Scientist: Which surface of the target does this binder cover?

Colleague: Mainly one helix and a neighbouring loop of a YbjN domain-containing protein from Coprothermobacter. The patch has a hydrophobic middle and acidic residues at either end.

Scientist: The target sequence is: MVTPGIINEYLRILNLQFQFNGFQWDIPFHQDNVEINLVLTLSRDFLRFEVPLMAEEKVSSELLNQLFEMNYRIAMAKFAMADDGMVRLVCDFPTVNMSFEEFQVSMQIVVSAAFDFIPQIRAIKAKPIGFEIPKNPKNQIM

The starting minibinder, 67 residues long, is: MRTTPEEFERQLRVLIRMLLRAGPPLENAEEFFRIFVRFVMPQVAPEDREEARRIARRVLEELRRAA

Predicted structure:
């Protein structure tokens, strides 16, 4: 059984700084002038990994379509819109028999995807010159 | 904390086990494998990176054969 105490131990073994508020963990990561916050939420059956990407902004039709297309291509983790309108990268991993190694790799899965996609999302939000309509045919987003 | 070539390989083998269990299309699994490697490689000491690249190529081939 995975418990908050076990998660704390795993994070300490990884030498990660984190904050736990009794409900969720906040784990900051920093790479190449990009900062993300990995949020963990433990339930009985799943450990949820989330990275908030866009704080409380309206999501354009173009961005929404591109995120939806990216969901088809991304293994395991998916973009989702939370009730507050925030776009998050989300992945749920089963807690059954979750070893330290699977925890470590699960975290790296979500964090690596977040760092790969943040520059792409920021480029879409940085209003290109005069264009607010979806791009001609669904082009891949790098 | 630095990642040794042995730890790097262990992480990659756990990764491909998880990818095969989840069962995405091979092209998507390969793309994600490369994203993961790009993220972890800076944690490998510069002198070990050539060995780490060889490990990554070998493990990626194993993913392809198992998929």
């Amino acid at each position: 059984m995975v418990t908050p105490g076990i998660i704390n131990e795993y994070l300490r073994i990884l030498n990660l700084q984190f904050q736990f508020n009794g409900f969720q963990w906040d784990i900051p990561f920093h790479q190449d002038n990009v900062e993300i916050n990995l949020v963990l939420t433990l339930s009985r059956d799943f450990l949820r990994f989330e990275v908030p990407l866009m704080a409380e902004e309206k999501v354009s039709s173009e961005l929404l379509n591109q995120l939806f297309e990216m969901n088809y291509r991304i293994a395991m983790a998916k973009f989702a819109m939370a009730d507050d309108g925030m776009v998050r990268l989300v992945c749920d991993f089963p807690t059954v028999n979750m070893s330290f190694e699977e925890f470590q790799v699960s975290m790296q899965i979500v964090v690596s995807a977040a760092f790969d996609f943040i520059p792409q999302i920021r480029a879409i939000k940085a209003k290109p010159i005069g264009f607010e309509i979806p791009k001609n045919p669904k082009n891949q987003i790098m | 904390m630095r990642t040794t070539p042995e730890e790097f390989e262990r992480q990659l083998r756990v990764l491909i086990r998880m990818l095969l269990r989840a069962g995405p299309p091979l092209e998507n699994a390969e793309e994600f494998f490369r994203i993961f490697v790009r993220f972890v490689m800076p944690q490998v000491a510069p002198e070990d990176r050539e060995e780490a690249r060889r490990i990554a190529r070998r493990v990626l081939e194993e993913l392809r054969r198992a998929a």

How should I read the outcomes?

Colleague: Every structure and verdict reflects how a prediction model sees the interface, and none is a laboratory measurement.

Scientist: What does V14K do, in the binder's first helix?

Colleague: It is predicted to impair binding severely. Valine rests against target E101, E102 and V105, whereas the lysine candidate cannot be placed reliably. Despite the nearby acids, a compact nonpolar side chain may matter more than a complementary charge.

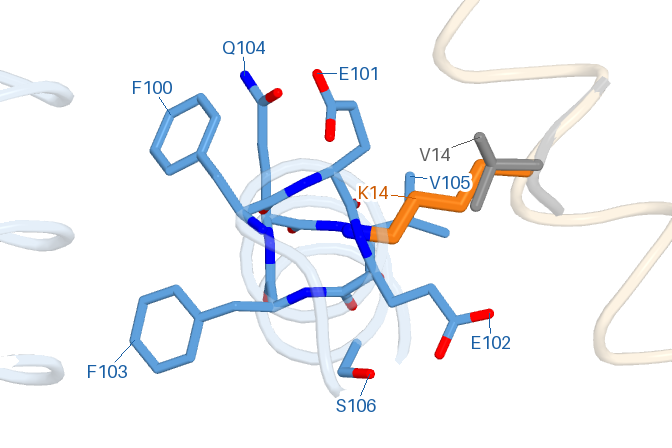
V14K is overlaid on the earlier pose, with the old side chain gray, the new one orange and target residues, including E101, E102 and V105, blue. Dashes in these pictures mark polar contacts in a single prediction; some don't hold up in repeat predictions, and the text doesn't count them.

Scientist: And Q43L, in the second helix?

Colleague: The modelled interface is essentially unchanged. Glutamine only grazes target Q108, and leucine makes no lasting contact. A salt bridge appears between binder E31 and target R73, without evident benefit. The starting design stays.

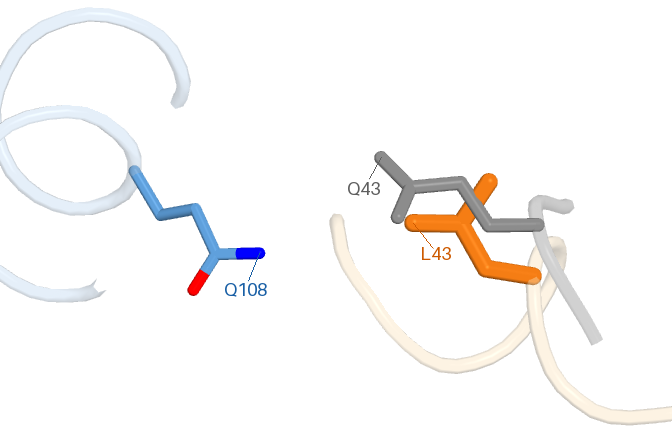
Q43L is shown beside target Q108.

Scientist: What about L15W, in the first helix?

Colleague: The modelled interface deteriorates sharply. Leucine lies against target V105 and I109, and with tryptophan no dependable pose emerges. The large ring probably cannot fit there.

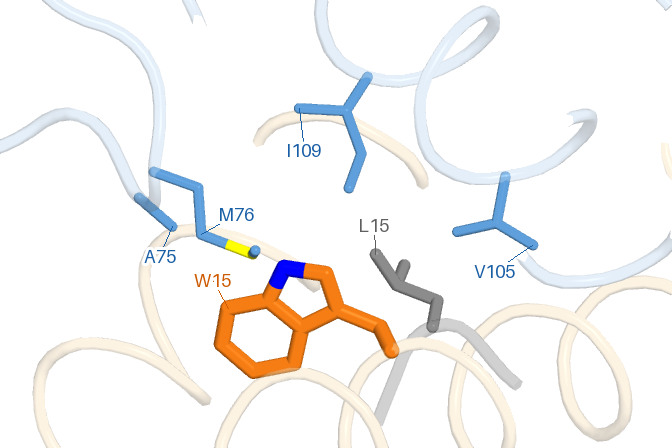
L15W is shown with target A75, M76, V105 and I109.

Scientist: How does R17H+F39L fare, with a mutation in each helix?

Colleague: It is expected to be a weaker binder. Binder R17 forms a salt bridge with target E102, while F39 touches target Q31, Q108, V111, S112 and F115. The candidate's placement is uncertain, and losing the charge, the ring or both could be responsible.

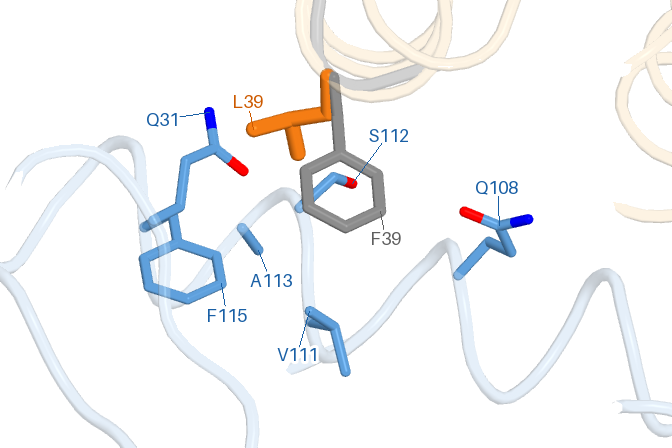
F39L is overlaid on the earlier pose near target Q31, S112 and F115.

Scientist: And F39Y alone?

Colleague: The modelled interface improves, making this the best design so far. Tyrosine keeps target Q31, S112 and F115, and trades Q108 and V111 for I141. A ring with a polar tip plausibly suits this partly polar site.

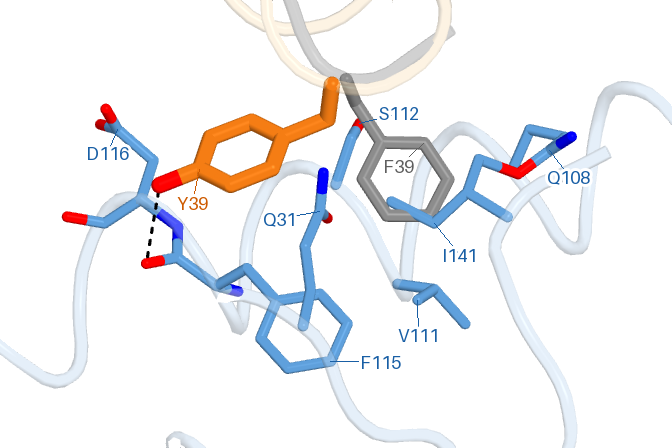
F39Y is shown with target Q31, S112, F115 and I141.

Scientist: With Y39 carried forward, what does V14E do?

Colleague: It is predicted to impair binding greatly. Valine's fit against target E101, E102 and V105 gives way to an uncertain pose. Repulsion from the acids may contribute, but lysine also fares badly, so lost packing is the likelier common cause.

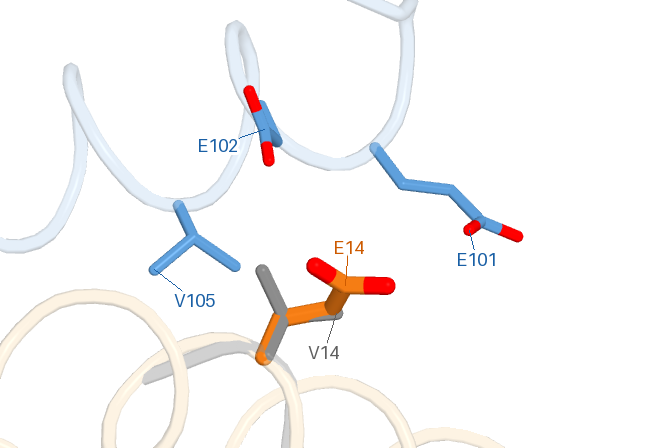
V14E is overlaid on the earlier pose beside target E101, E102 and V105.

Scientist: What about Q11F, in the first helix?

Colleague: That candidate is inferior by the score. Phenylalanine keeps glutamine's contact with target V105 and adds Q104, while binder V40 reaches target Q108. These gains do not explain the decline.

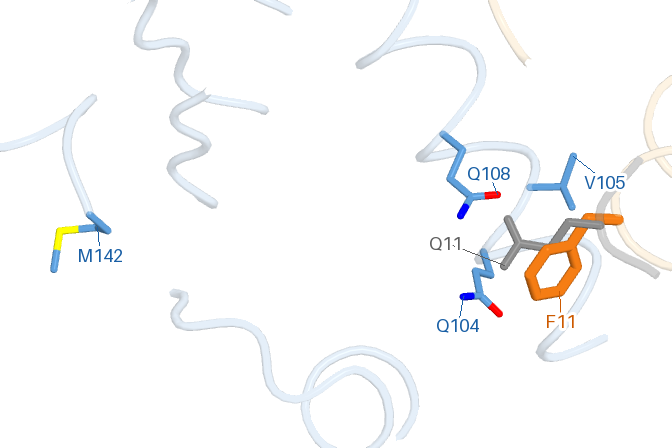
Q11F is shown with target Q104, V105 and Q108.

Scientist: And N28Q, early in the second helix?

Colleague: The modelled interface deteriorates. Asparagine hydrogen-bonds to the backbone of target Y72 and R73. Glutamine still leans on R73 but bonds only to Y72, perhaps because its extra carbon displaces the amide.

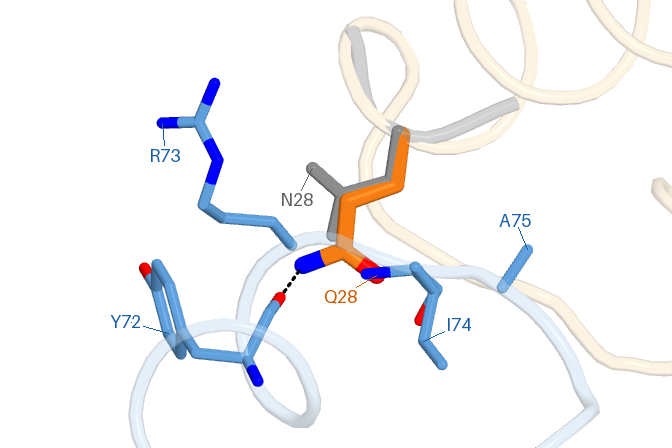
N28Q is shown beside target Y72 and R73.

Scientist: What happens with Q11N+V14A?

Colleague: A much weaker binder is expected. Both original residues touch target V105, and shortening them leaves no trustworthy pose. Reduced coverage of that valine is a plausible cause, though neither mutation is isolated.

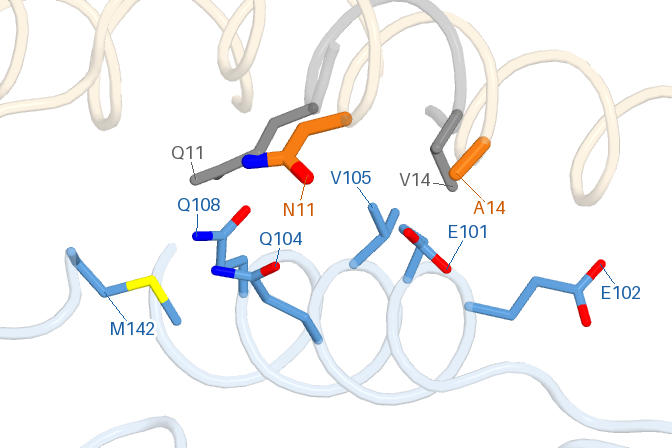
Q11N+V14A is shown with target E101, E102, Q104 and V105.

Scientist: And P42R, further along the second helix?

Colleague: It is predicted to improve binding greatly, and joins Y39 in the best design so far. Proline has no persistent contact, whereas arginine lies against target Q31 and forms a salt bridge with target D32. That seems to extend the interface, and removing proline may also help the helix.

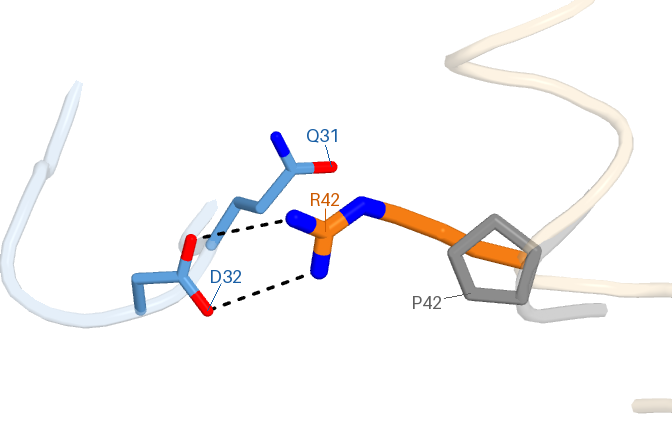
P42R is shown with target Q31 and D32.

Scientist: From there, what does M18L+N28Q do?

Colleague: The modelled interface deteriorates. In the first helix, methionine reaches target M76, F93, V105 and I109, while the shorter, branched leucine reaches only V105. Binder Q28 keeps asparagine's contacts with target Y72 and R73. Lost packing may matter, but N28Q is unfavorable alone in the earlier design, so M18L's share is unclear.

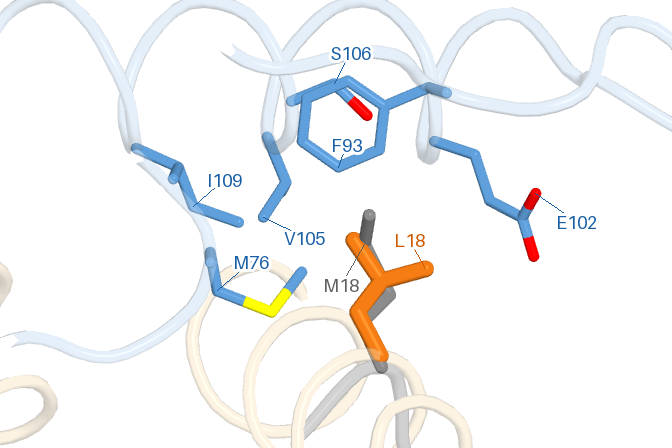
M18L is shown with target M76, F93, V105 and I109.

Scientist: And N28Q by itself, with R42 present?

Colleague: It is inferior by the score again. Both amides bond to the backbone of target Y72 and touch R73, and glutamine adds packing against Y72. The contacts offer no clear reason here.

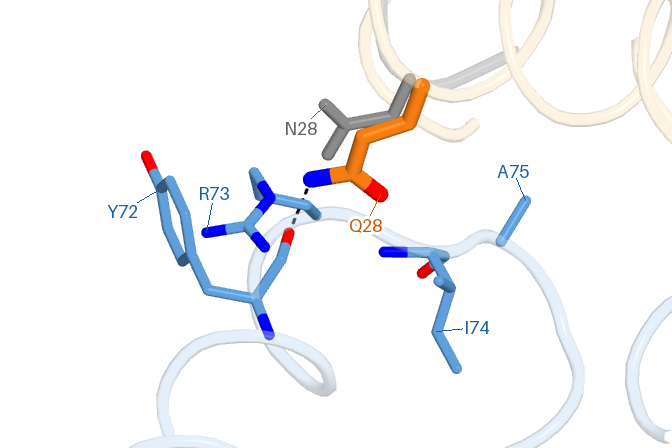
N28Q is shown with target Y72, R73, I74 and A75.

Scientist: What about N28Q+V40L, both in the second helix?

Colleague: The pair is predicted to impair binding. Glutamine keeps the bond to target Y72 but shifts its packing from R73 to Y72. Leucine loses valine's faint touch on target Q108, while binder I35 gains target F117. N28Q could be enough to account for the decline.

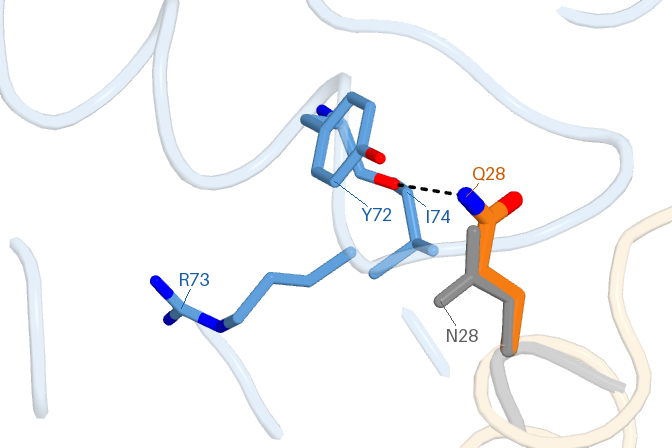
N28Q is shown near target Y72, R73 and I74.

Scientist: How does V14H fare?

Colleague: It is far inferior by the score. Valine's packing on target E101, E102 and V105 is replaced by an unreliable pose. Like lysine and glutamate, histidine is larger and more polar, which this site apparently tolerates poorly.

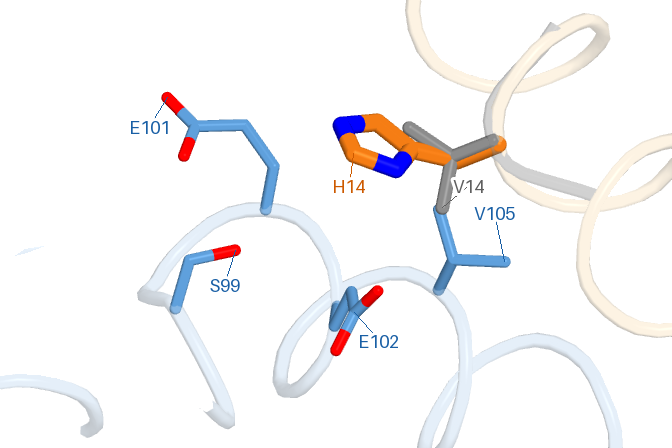
V14H is overlaid on the earlier pose near target E101, E102 and V105.

Scientist: And F32Q+R42N, in the second helix?

Colleague: That candidate is superior by the score and becomes the best design so far. Binder F32 touches target I74, A75, I109 and A113, while glutamine keeps only A75. Binder N42 gives up the salt bridge to target D32 and hydrogen-bonds to target Q31. Binder M18 also trades target I109 for E102, and binder N28 gains target A75. The new bond may help, but with so much contact lost the gain is hard to explain, and neither mutation can take the credit alone.

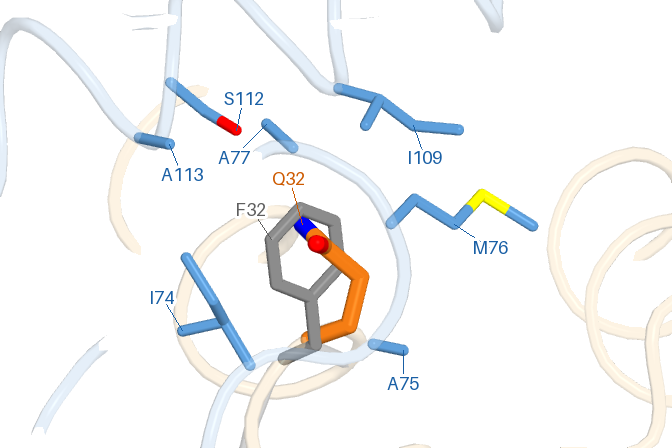
F32Q is shown with target I74, A75, I109 and A113.

Scientist: Building on that, what does Q11F+I35T do?

Colleague: It is expected to be a weaker binder. Phenylalanine adds target Q108 to Q104 and V105. In the second helix, threonine keeps target S112 and D116 and hydrogen-bonds to the latter, but loses F117. Binder M18 regains target I109, while binder L15 and Y39 lose target V105 and Q108, respectively. Since Q11F alone is unfavorable earlier, threonine is not necessarily at fault.

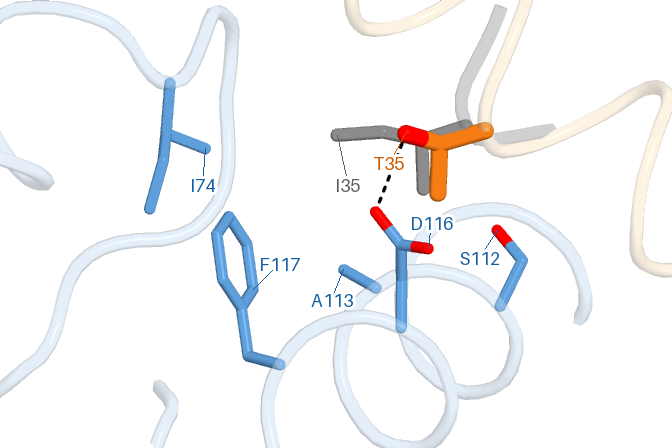
I35T is shown with target S112, D116 and F117.

Scientist: And M1R+L15M, at the N-terminus and in the first helix?

Colleague: The modelled interface deteriorates. Binder M1 only brushes target N15, and arginine finds no stable partner. Binder M15 keeps leucine's contacts with target V105 and I109, but binder Q11 loses target Q104 and V105. That suggests disturbed packing along the helix, from either mutation.

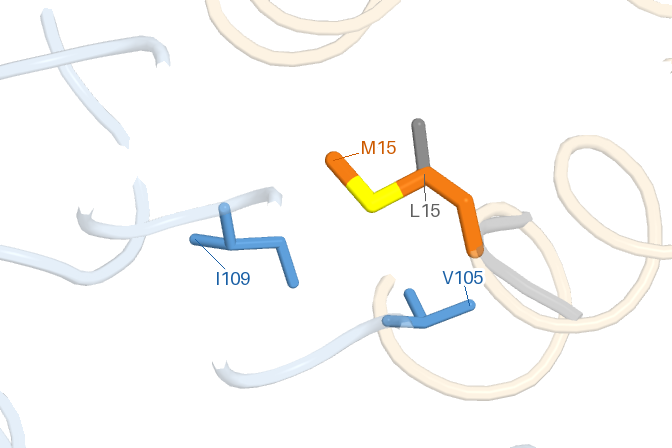
L15M is shown with target V105 and I109.

Scientist: What about P24A+R38L, in the connecting loop and second helix?

Colleague: Predicted binding is about the same, and the pair is not kept. Alanine scarcely reaches target A75, where proline rests, and leucine loses arginine's salt bridge to target D116. Those contacts may be dispensable, unless the mutations offset each other.

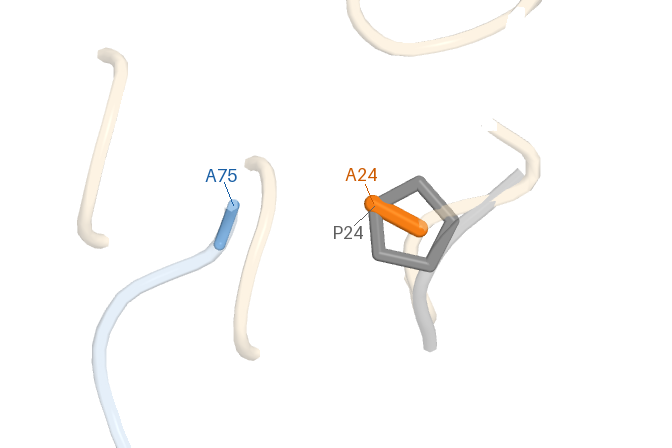
P24A is shown beside target A75.

Scientist: Which design is best overall?

Colleague: The one carrying F32Q+F39Y+P42N relative to the start. It is expected to be a much stronger binder, and its interface is predicted with confidence. Its sequence is: MRTTPEEFERQLRVLIRMLLRAGPPLENAEEQFRIFVRYVMNQVAPEDREEARRIARRVLEELRRAA

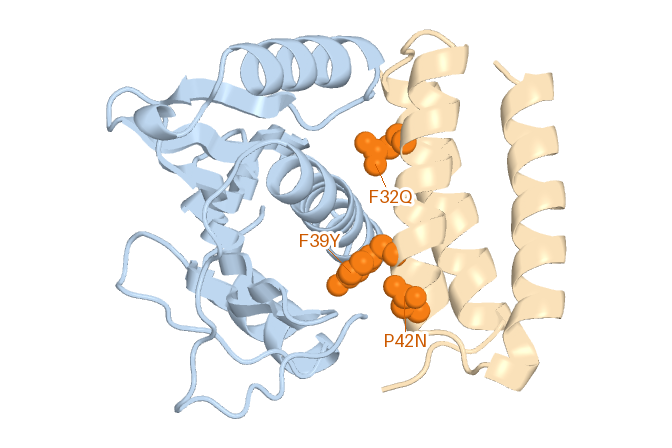
The final complex shows the target in pale blue and the binder in pale orange, with the F32Q+F39Y+P42N side chains as orange spheres.

Scientist: So what does this target want from a binder?

Colleague: The predictions favor a nonpolar core around target V105 and I109, supplied by binder V14, L15, M18 and F36. Position 14 appears to need a compact side chain like valine, while leucine suits 15 and flexible methionine suits 18. F36 is never varied, so its role rests on contacts alone.

Around that core, they favor tyrosine at binder position 39 against target F115, and asparagine at 28 against the backbone of target Y72. At binder position 42 they favor a polar side chain reaching target Q31, either arginine or, together with glutamine at binder position 32, asparagine. Binder R17 and R21 pair with target E102, though neither is tested alone.

The changes to avoid in the binder are charged or bulky residues at 14, tryptophan at 15, phenylalanine at 11, glutamine at 28, and shortening 11 and 14 together. Extra contacts alone do not guarantee better predicted binding.